Scientist: The target is the ribonuclease P protein component from Fusibacter: MTFESLKKPSEFSKVYKRGKSFADKNIVVYYMPNHLNITRIGFSISKKVGNSVVRNRTRRLIRESFRTTFEGFDGYDLIFVARVRSNQADYHEIKRSLKYIFKRINIS

The starting binder is a nanobody, numbered sequentially along its chain: QVQLQESGGGLVQAGGSLRLSCAASGTDFKFSNTGWYRQAPGKERELVASIDPFGDTNYADSVKGRFTISRDNAKNTVYLQMNSLKPEDTAVYYCAVEDLIRIALGNGVDYWGQGTQVTVSS

Folding the sequences together gives this model.
Amino acid sequence: MTFESLKKPSEFSKVYKRGKSFADKNIVVYYMPNHLNITRIGFSISKKVGNSVVRNRTRRLIRESFRTTFEGFDGYDLIFVARVRSNQADYHEIKRSLKYIFKRINIS
Amino acid sequence: QVQLQESGGGLVQAGGSLRLSCAASGTDFKFSNTGWYRQAPGKERELVASIDPFGDTNYADSVKGRFTISRDNAKNTVYLQMNSLKPEDTAVYYCAVEDLIRIALGNGVDYWGQGTQVTVSS
């Protein structure tokens, strides 16, 4: 699965304000149609999750779980927000969180 | 520009209560991680309570059961209800916000209020 990054403030603001969201204890997913034939993703990982090493690890776990697990989200902008509890989660817990969240939002 | 205005501090006797307020402009608490911090003289600033956009709260052990953080999204205001106050709670209390959009852009700078003094006398 391939995807691009959200980069501009307006892109993030649009998804947060106009999109929908769903959360479990580890992750919030905000999502919105982008009217493009691609997937774009972004990450919001608070300093409360941990230092830069912890935050980079958390980003990598979410990114890889999404990349290896899901298909069929072309035409959507997605933002992954790591909640504080996610600093205690391993790869398997993060993957479980994403599977649960995406089953519930059912956008494909 | 993000601006945070704290209010509700003051002098109170031990066992008493205070309610701190933090009103924001230039950021939306609905899409922010928000918290109260305190700093006593000669001490490092410490997290007291935090609330995320979905209402998940965290508290320092020293205040659990006595302090409650809450948010009113319509007023864009965060509160700290402080009950059963002790002299050890004496500090300057700061509101801080971490905007999710700025975090996503790599500019995860916290914005801080000016602080409000809480003094608990025995």
């Amino acid at each position: 699965m391939t995807f691009e990054s959200l980069k501009k403030p307006s892109e993030f603001s649009k998804v947060y304000k106009r999109g929908k969201s769903f959360a479990d204890k580890n992750i919030v997913v905000y999502y919105m149609p982008n009217h493009l034939n691609i997937t774009r993703i972004g990450f919001s990982i608070s300093k409360k999750v941990g230092n830069s090493v912890v935050r980079n690890r958390t980003r990598r776990l979410i990114r890889e779980s999404f990349r290896t697990t899901f298909e069929g989200f072309d035409g959507y902008d997605l933002i992954f927000v790591a909640r504080v509890r996610s600093n205690q989660a391993d790869y398997h817990e993060i993957k479980r969180s994403l599977k649960y969240i995406f089953k519930r939002i059912n956008i494909s | 520009q993000v601006q945070l205005q704290e209010s509700g501090g003051g002098l109170v006797q031990a066992g008493g209560s205070l309610r701190l307020s933090c009103a924001a402009s230039g950021t939306d608490f609905k899409f922010s991680n928000t918290g109260w911090y305190r700093q006593a003289p000669g001490k490092e600033r410490e997290l007291v309570a935090s609330i995320d956009p979905f209402g998940d709260t965290n508290y320092a052990d020293s205040v659990k059961g006595r302090f409650t953080i809450s948010r009113d999204n319509a007023k864009n205001t965060v509160y700290l209800q402080m009950n059963s106050l002790k002299p050890e709670d004496t500090a300057v209390y700061y509101c801080a916000v971490e905007d999710l959009i700025r975090i996503a852009l790599g500019n995860g700078v916290d914005y801080w209020g000016q602080g409000t003094q809480v003094t608990v006398s025995s």

Where do they meet?

Colleague: The site includes the target's helical P9, F12, Y16 and K17, a strand surface with V28, Y30 and S44, and the stretch from I45 to K48. The binder's CDR3 lies against F12, Y16 and S44 to K48. CDR1 reaches Y16, K17 and S46, while CDR2 reaches V28, Y30 and R83. Nothing here is measured in a lab: structures and outcomes alike are computed predictions.

Scientist: The first round changes the binder's CDR2 with P53G/N58S. P53 grazes the target's Y30, and N58 its V84. Is that bad news for binding?

Colleague: No, it is predicted to be neither good nor bad, so the starting design remains the baseline. Neither new residue keeps a steady contact, which suggests those light touches contribute little.

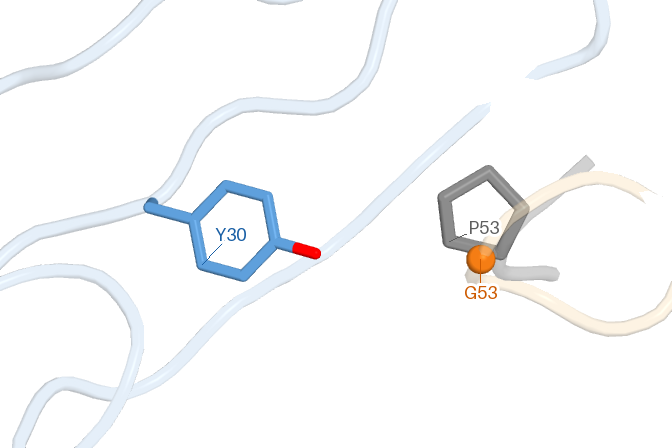
P53G beside target Y30, with the old side chain gray, the new one orange and target residues blue. Throughout, dashed lines are the polar contacts of just the one model drawn; a bond that most other predictions lack is treated as absent in the text.

Scientist: With D56H/L105G as the only difference, would binding stay the same? D56 brushes the target's R83, and CDR3's L105 rests on its P9 and F12.

Colleague: No, predicted binding drops sharply, and the baseline stays. No reliable pose emerges. Glycine may strip away nonpolar contact and loosen the loop, but losing the charge at 56 could also matter.

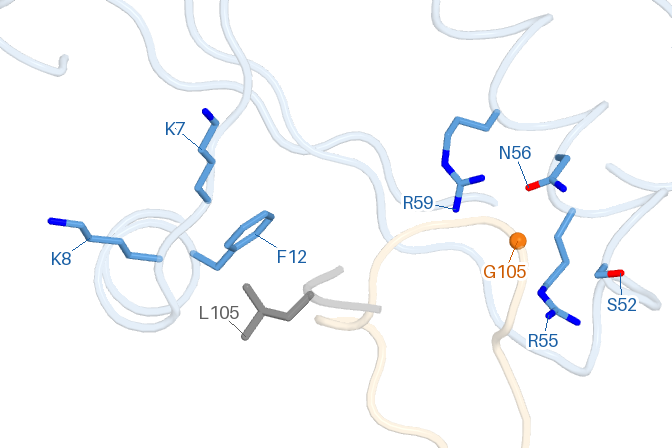
L105G overlaid on the earlier pose, near target K7, K8 and F12.

Scientist: Does D56E/G108A disrupt association? D56 again brushes target R83, and G108 hydrogen-bonds through its backbone to target K47.

Colleague: No, predicted association is essentially unaffected, and we keep the baseline. The longer E56 forms a salt bridge with R83, while A108 keeps the hydrogen bond and leans on K47. Added contacts need not bring a gain.

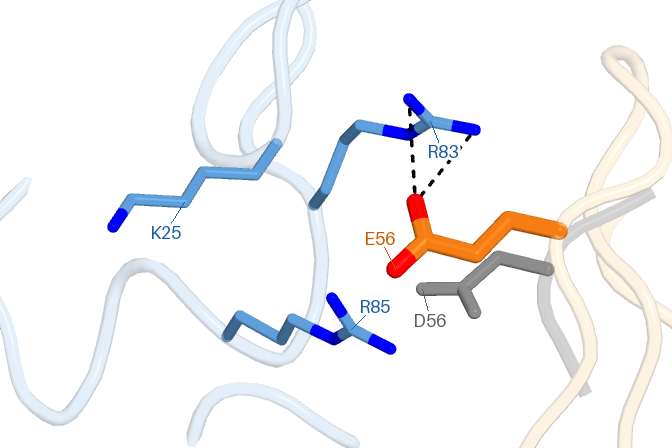
D56E with target K25, R83 and R85.

Scientist: I103V/L105A trims CDR3, where I103 lies along the target's S44, I45 and S46, and L105 covers P9 and F12. Is that bad news?

Colleague: No, the prediction is very good news, and this becomes the baseline. V103 keeps S44 and I45, and A105 still meets P9 and F12. The binder's L100 trades packing on target Y16 for a backbone hydrogen bond, and its D110 gains a salt bridge with target K48. Smaller side chains may let the loop settle better, though neither change can take the credit alone.

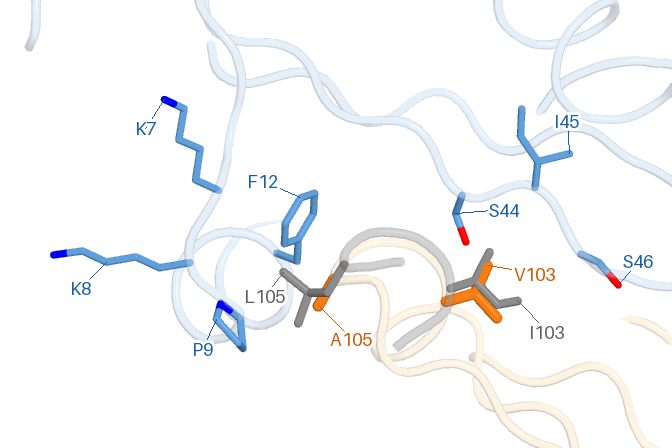
I103V/L105A among target P9, F12, S44, I45 and S46.

Scientist: Would N33T/E98D leave binding the same? Both old residues hydrogen-bond to target S46, and E98 also bonds to the K47 backbone and pairs with K48.

Colleague: No, modelled binding falls steeply, so the baseline holds. There is no trustworthy pose. Aspartate keeps the charge but shortens the reach, and threonine repositions the polar group, so either might break the network around S46.

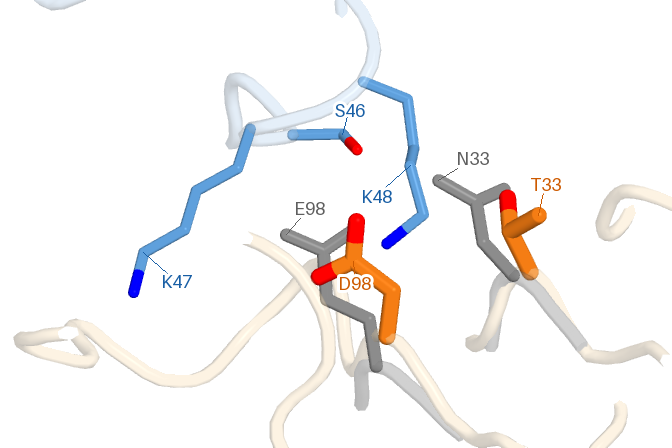
N33T/E98D overlaid on the earlier pose, with target S46, K47 and K48.

Scientist: Does P53M/L100M disrupt association? P53 now has no steady partner, and L100's backbone bonds to the target's Y16 and S44.

Colleague: No, predicted association improves, and both changes enter the baseline. M53 packs against target Y16 and Y30. M100 keeps the S44 bond and lies along S44 to S46. The binder's F54 shifts from target A23 toward V81, and its D52 loses a salt bridge with R83. Flexible, nonpolar methionines plausibly fill space that was left open.

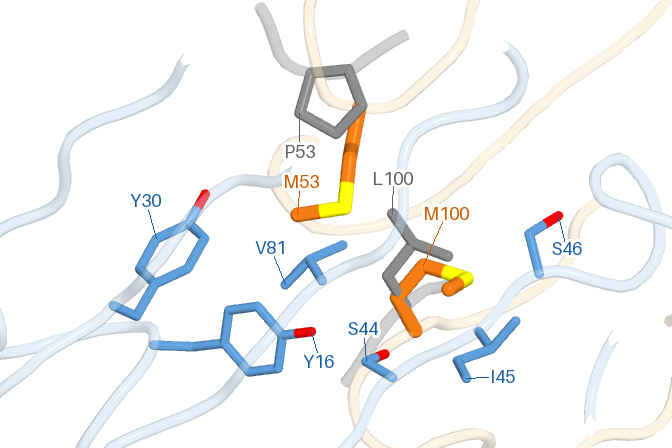
P53M/L100M with target Y16, Y30, S44, I45, S46 and V81.

Scientist: Is D56N/E98Q bad news? In this baseline D56 forms the salt bridge with target R83, while E98 packs and hydrogen-bonds at S46 and K47.

Colleague: Yes, very bad news in the prediction, and neither is kept. N56 only grazes R83, and Q98 retains the packing and K47 bond but loses the S46 bond. Removing negative charge probably costs dearly against such a basic surface.

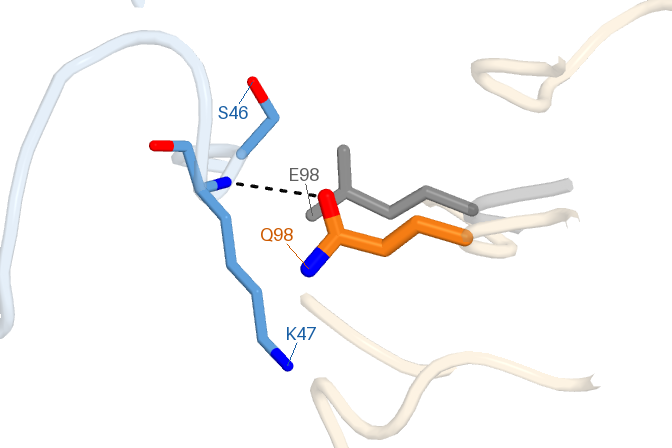
E98Q beside target S46 and K47.

Scientist: Would binding hold steady with D56E/A104T? D56 pairs with target R83, and CDR3's A104 nestles against F12 and S44.

Colleague: No, a large decrease is predicted, and the baseline stands. E56 keeps the salt bridge, but T104 leaves its partners and only skims target K47. The binder's I101 and A105 also lose F12. Since D56E was tolerated in an earlier pairing, I suspect the branched threonine displaces the loop.

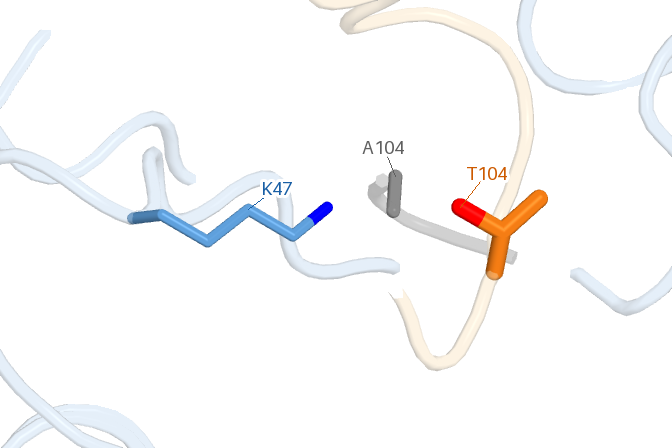
A104T near target K47, with the old binder overlaid on the new pose.

Scientist: Does K30R/R102L disrupt association? Neither the binder's K30 nor its R102 has a steady target contact.

Colleague: No, association is predicted to improve, making this the baseline. R30 just reaches target K17, and L102 has no steady partner, so contacts don't explain the gain. Shedding a positive charge near a basic target might help.

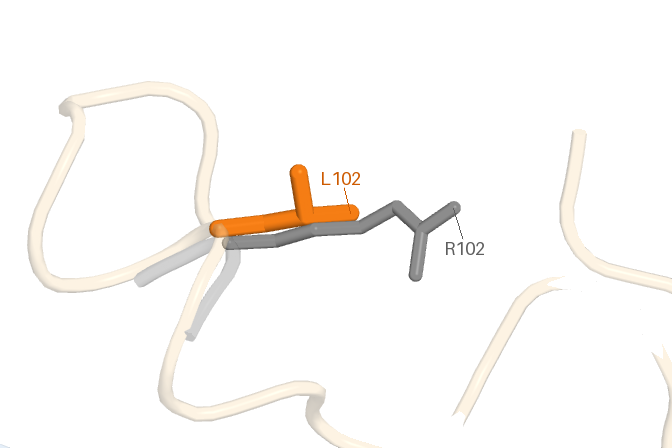
R102L, with no target residue close enough to be drawn.

Scientist: Is M100Q/A104D bad news? M100 runs along the target's S44 to S46, and A104 sits against F12 and S44.

Colleague: Yes, predicted binding is far weaker, and the baseline is unchanged. No dependable pose appears. Both changes put polar groups into close packing, and burying aspartate beside an aromatic ring is likely costly.

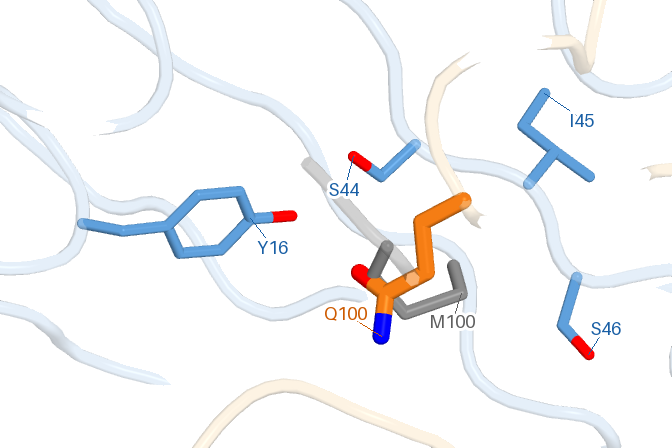
M100Q overlaid on the earlier pose, with target Y16, S44, I45 and S46.

Scientist: Would D28V/E98Y leave binding as it is? D28 lightly touches target K17, and E98 holds S46 and K47.

Colleague: No, computed binding falls a long way, so both are dropped. The pose is uncertain. Two more acids disappear, and a bulky ring probably cannot reproduce glutamate's hydrogen bonds.

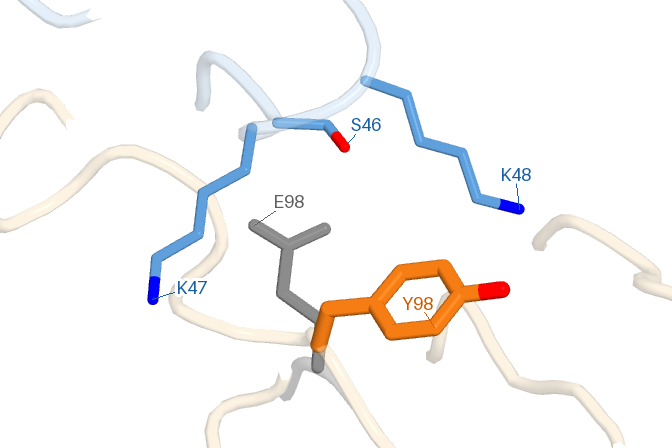
E98Y overlaid on the earlier pose, with target S46, K47 and K48.

Scientist: Does S50N/F54Y disrupt association? In CDR2, S50 grazes target K48, and F54 packs on V28 and V81.

Colleague: Yes, predicted association weakens, and we stay with the baseline. N50 presses on K48, while Y54 keeps V28 but exchanges V81 for A23 and R83. The hydroxyl may pull the ring off its nonpolar seat, though N50 could share the blame.

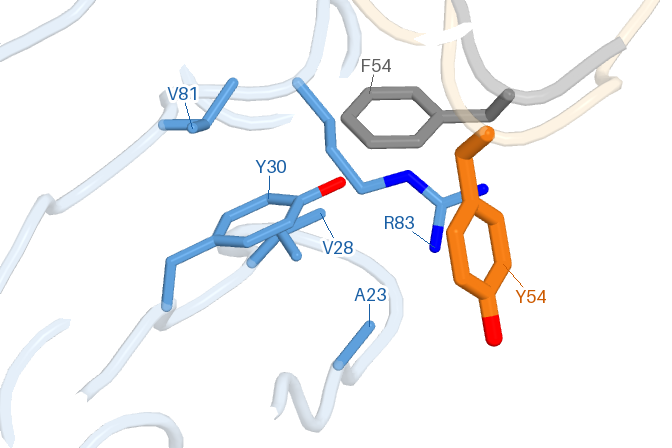
F54Y with target A23, V28, Y30, V81 and R83.

Scientist: Is M53I/A104S bad news? M53 lies against the target's Y16 and Y30, and A104 against F12 and S44.

Colleague: Yes, the predicted loss is large, and the baseline stays. I53 only skims Y30 and V81, perhaps lacking methionine's reach. S104 keeps F12 and hydrogen-bonds to Y16 and S44, but the binder's M100 loses target I45. The new bonds apparently don't repay the lost packing.

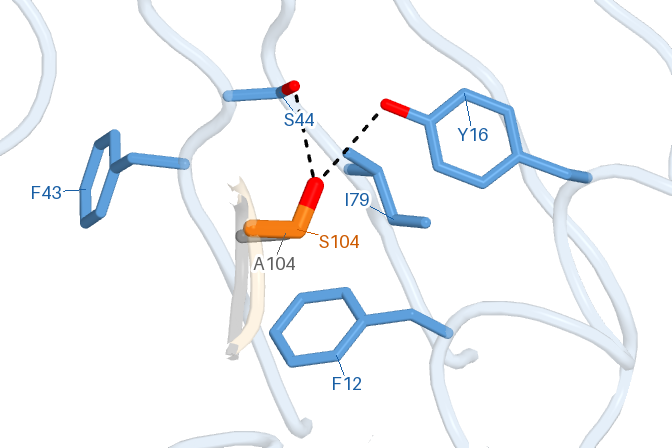
A104S with target F12, Y16, F43 and S44.

Scientist: Would binding be the same with F31D/N33P in CDR1? F31 rests on target Y16 and K17, and N33 bonds to S46.

Colleague: No, it is expected to fall sharply, so neither carries forward. No convincing pose forms. Aspartate gives up aromatic packing, and proline cannot donate a hydrogen bond and may distort the backbone.

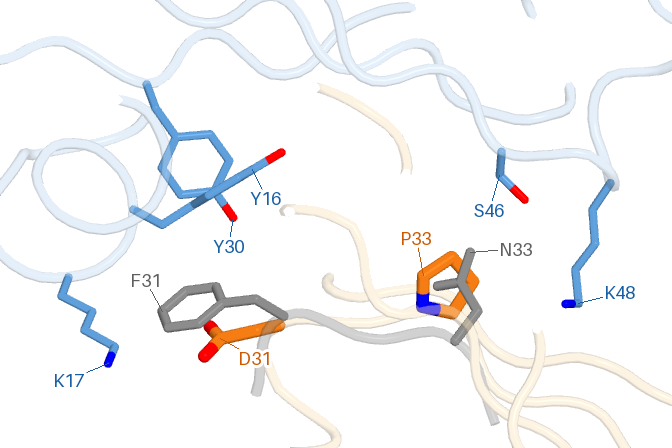
F31D/N33P overlaid on the earlier pose, with target Y16, K17 and S46.

Scientist: Does F54H/A104P disrupt association? F54 covers the target's V28 and V81, and A104 meets F12 and S44.

Colleague: Yes, severely in the prediction, and the baseline holds. Without a reliable pose I can only infer that histidine is too polar for the valines, or that proline bends CDR3 unfavorably.

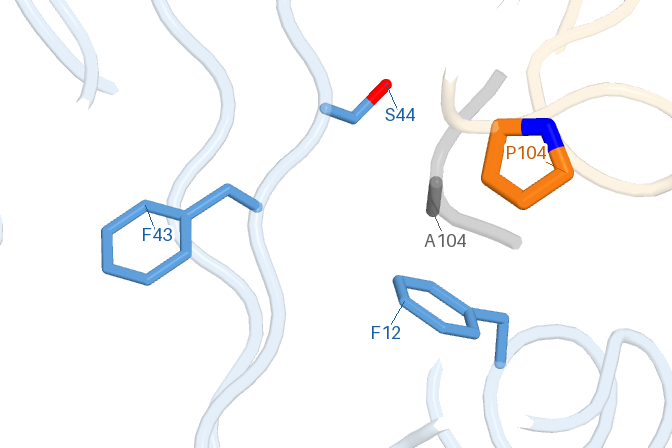
A104P overlaid on the earlier pose, with target F12, F43 and S44.

Scientist: Is R30W/A104H bad news? The binder's R30 brushes target K17, and A104 is tucked against F12 and S44.

Colleague: Yes, modelled binding is much worse, and both are discarded. Neither new ring finds a steady partner, and the binder's A105 loses target P9 and F12. Histidine probably doesn't fit alanine's space, and a new salt bridge from binder D28 to target K17 doesn't rescue the design.

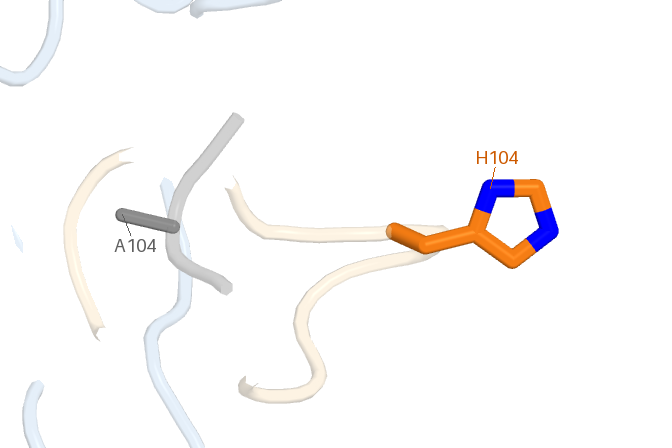
A104H, with the old binder overlaid on the new pose and no target residue close enough to be drawn.

Scientist: Would F54M/V109Q leave binding the same? F54 sits on target V28 and V81, and V109 grazes K47.

Colleague: Yes, predicted binding is about the same, and the baseline is retained. M54 packs on V28 and R83, while Q109 still only grazes K47. Position 54 seems to need nonpolar bulk more than a ring.

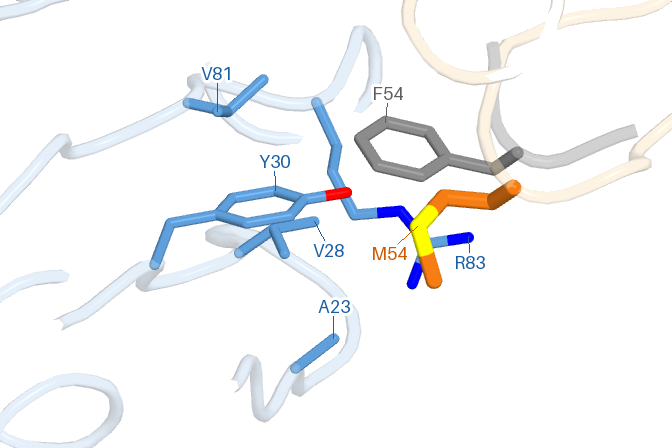
F54M with target A23, V28, Y30, V81 and R83.

Scientist: Does A104M/D110Q disrupt association? A104 contacts target F12 and S44, and D110 now only brushes K47.

Colleague: Yes, predicted association is weaker, so the baseline stays. Q110 still brushes K47, but M104 has no steady contact, and the binder's A105 again loses P9 and F12. Even a flexible nonpolar side chain seems too large here, although the lost acid may contribute.

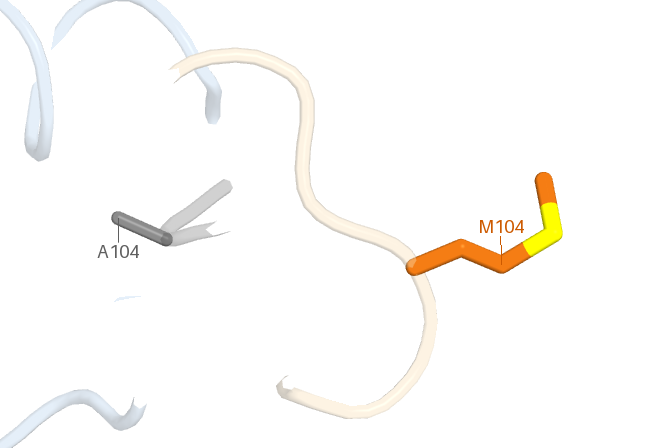
A104M, with the old binder overlaid on the new pose and no target residue close enough to be drawn.

Scientist: Is A104W/G108A bad news? A104 packs against target F12 and S44, and G108 now just touches K47.

Colleague: Yes, binding is predicted to decline, and neither is kept. A108 makes a backbone hydrogen bond with target I45, but W104 finds no partner. The binder's A105 loses P9, and its D56 loses the R83 salt bridge. G108A was tolerated earlier, so tryptophan is the likelier cause.

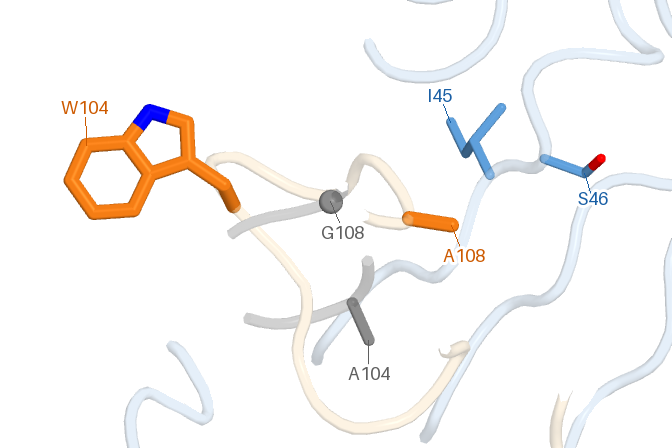
A104W/G108A near target I45 and S46, with the old binder overlaid on the new pose.

Scientist: Which design comes out best overall?

Colleague: The one carrying K30R/P53M/L100M/R102L/I103V/L105A, which has a confidently modelled interface and far better predicted binding than the start: QVQLQESGGGLVQAGGSLRLSCAASGTDFRFSNTGWYRQAPGKERELVASIDMFGDTNYADSVKGRFTISRDNAKNTVYLQMNSLKPEDTAVYYCAVEDMILVAAGNGVDYWGQGTQVTVSS

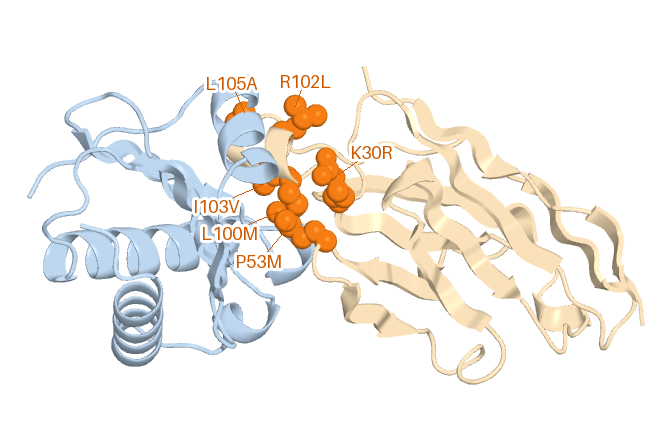
The whole final complex, with the target pale blue, the binder pale orange and side chains that differ from the start as orange spheres.

Scientist: So what does this target want from a binder?

Colleague: The predictions favor a compact, nonpolar CDR3 surface: alanines at 104 and 105 against the target's F12, valine at 103, I101 against P9, S13 and Y16, and M100 along S44 to S46. The binder's F31 and M53 cover target Y16, and phenylalanine or methionine at 54 covers V28. The favored polar anchors are N33 and E98 at target S46, and an acid at 56 facing R83.

Because changes came in pairs, these single-position preferences are inferences. Still, the predictions argue against neutralizing those acids, shortening E98, cutting 105 down to glycine or making the packing positions polar. Most consistently they favor leaving A104 alone, since every design that replaces it fares worse.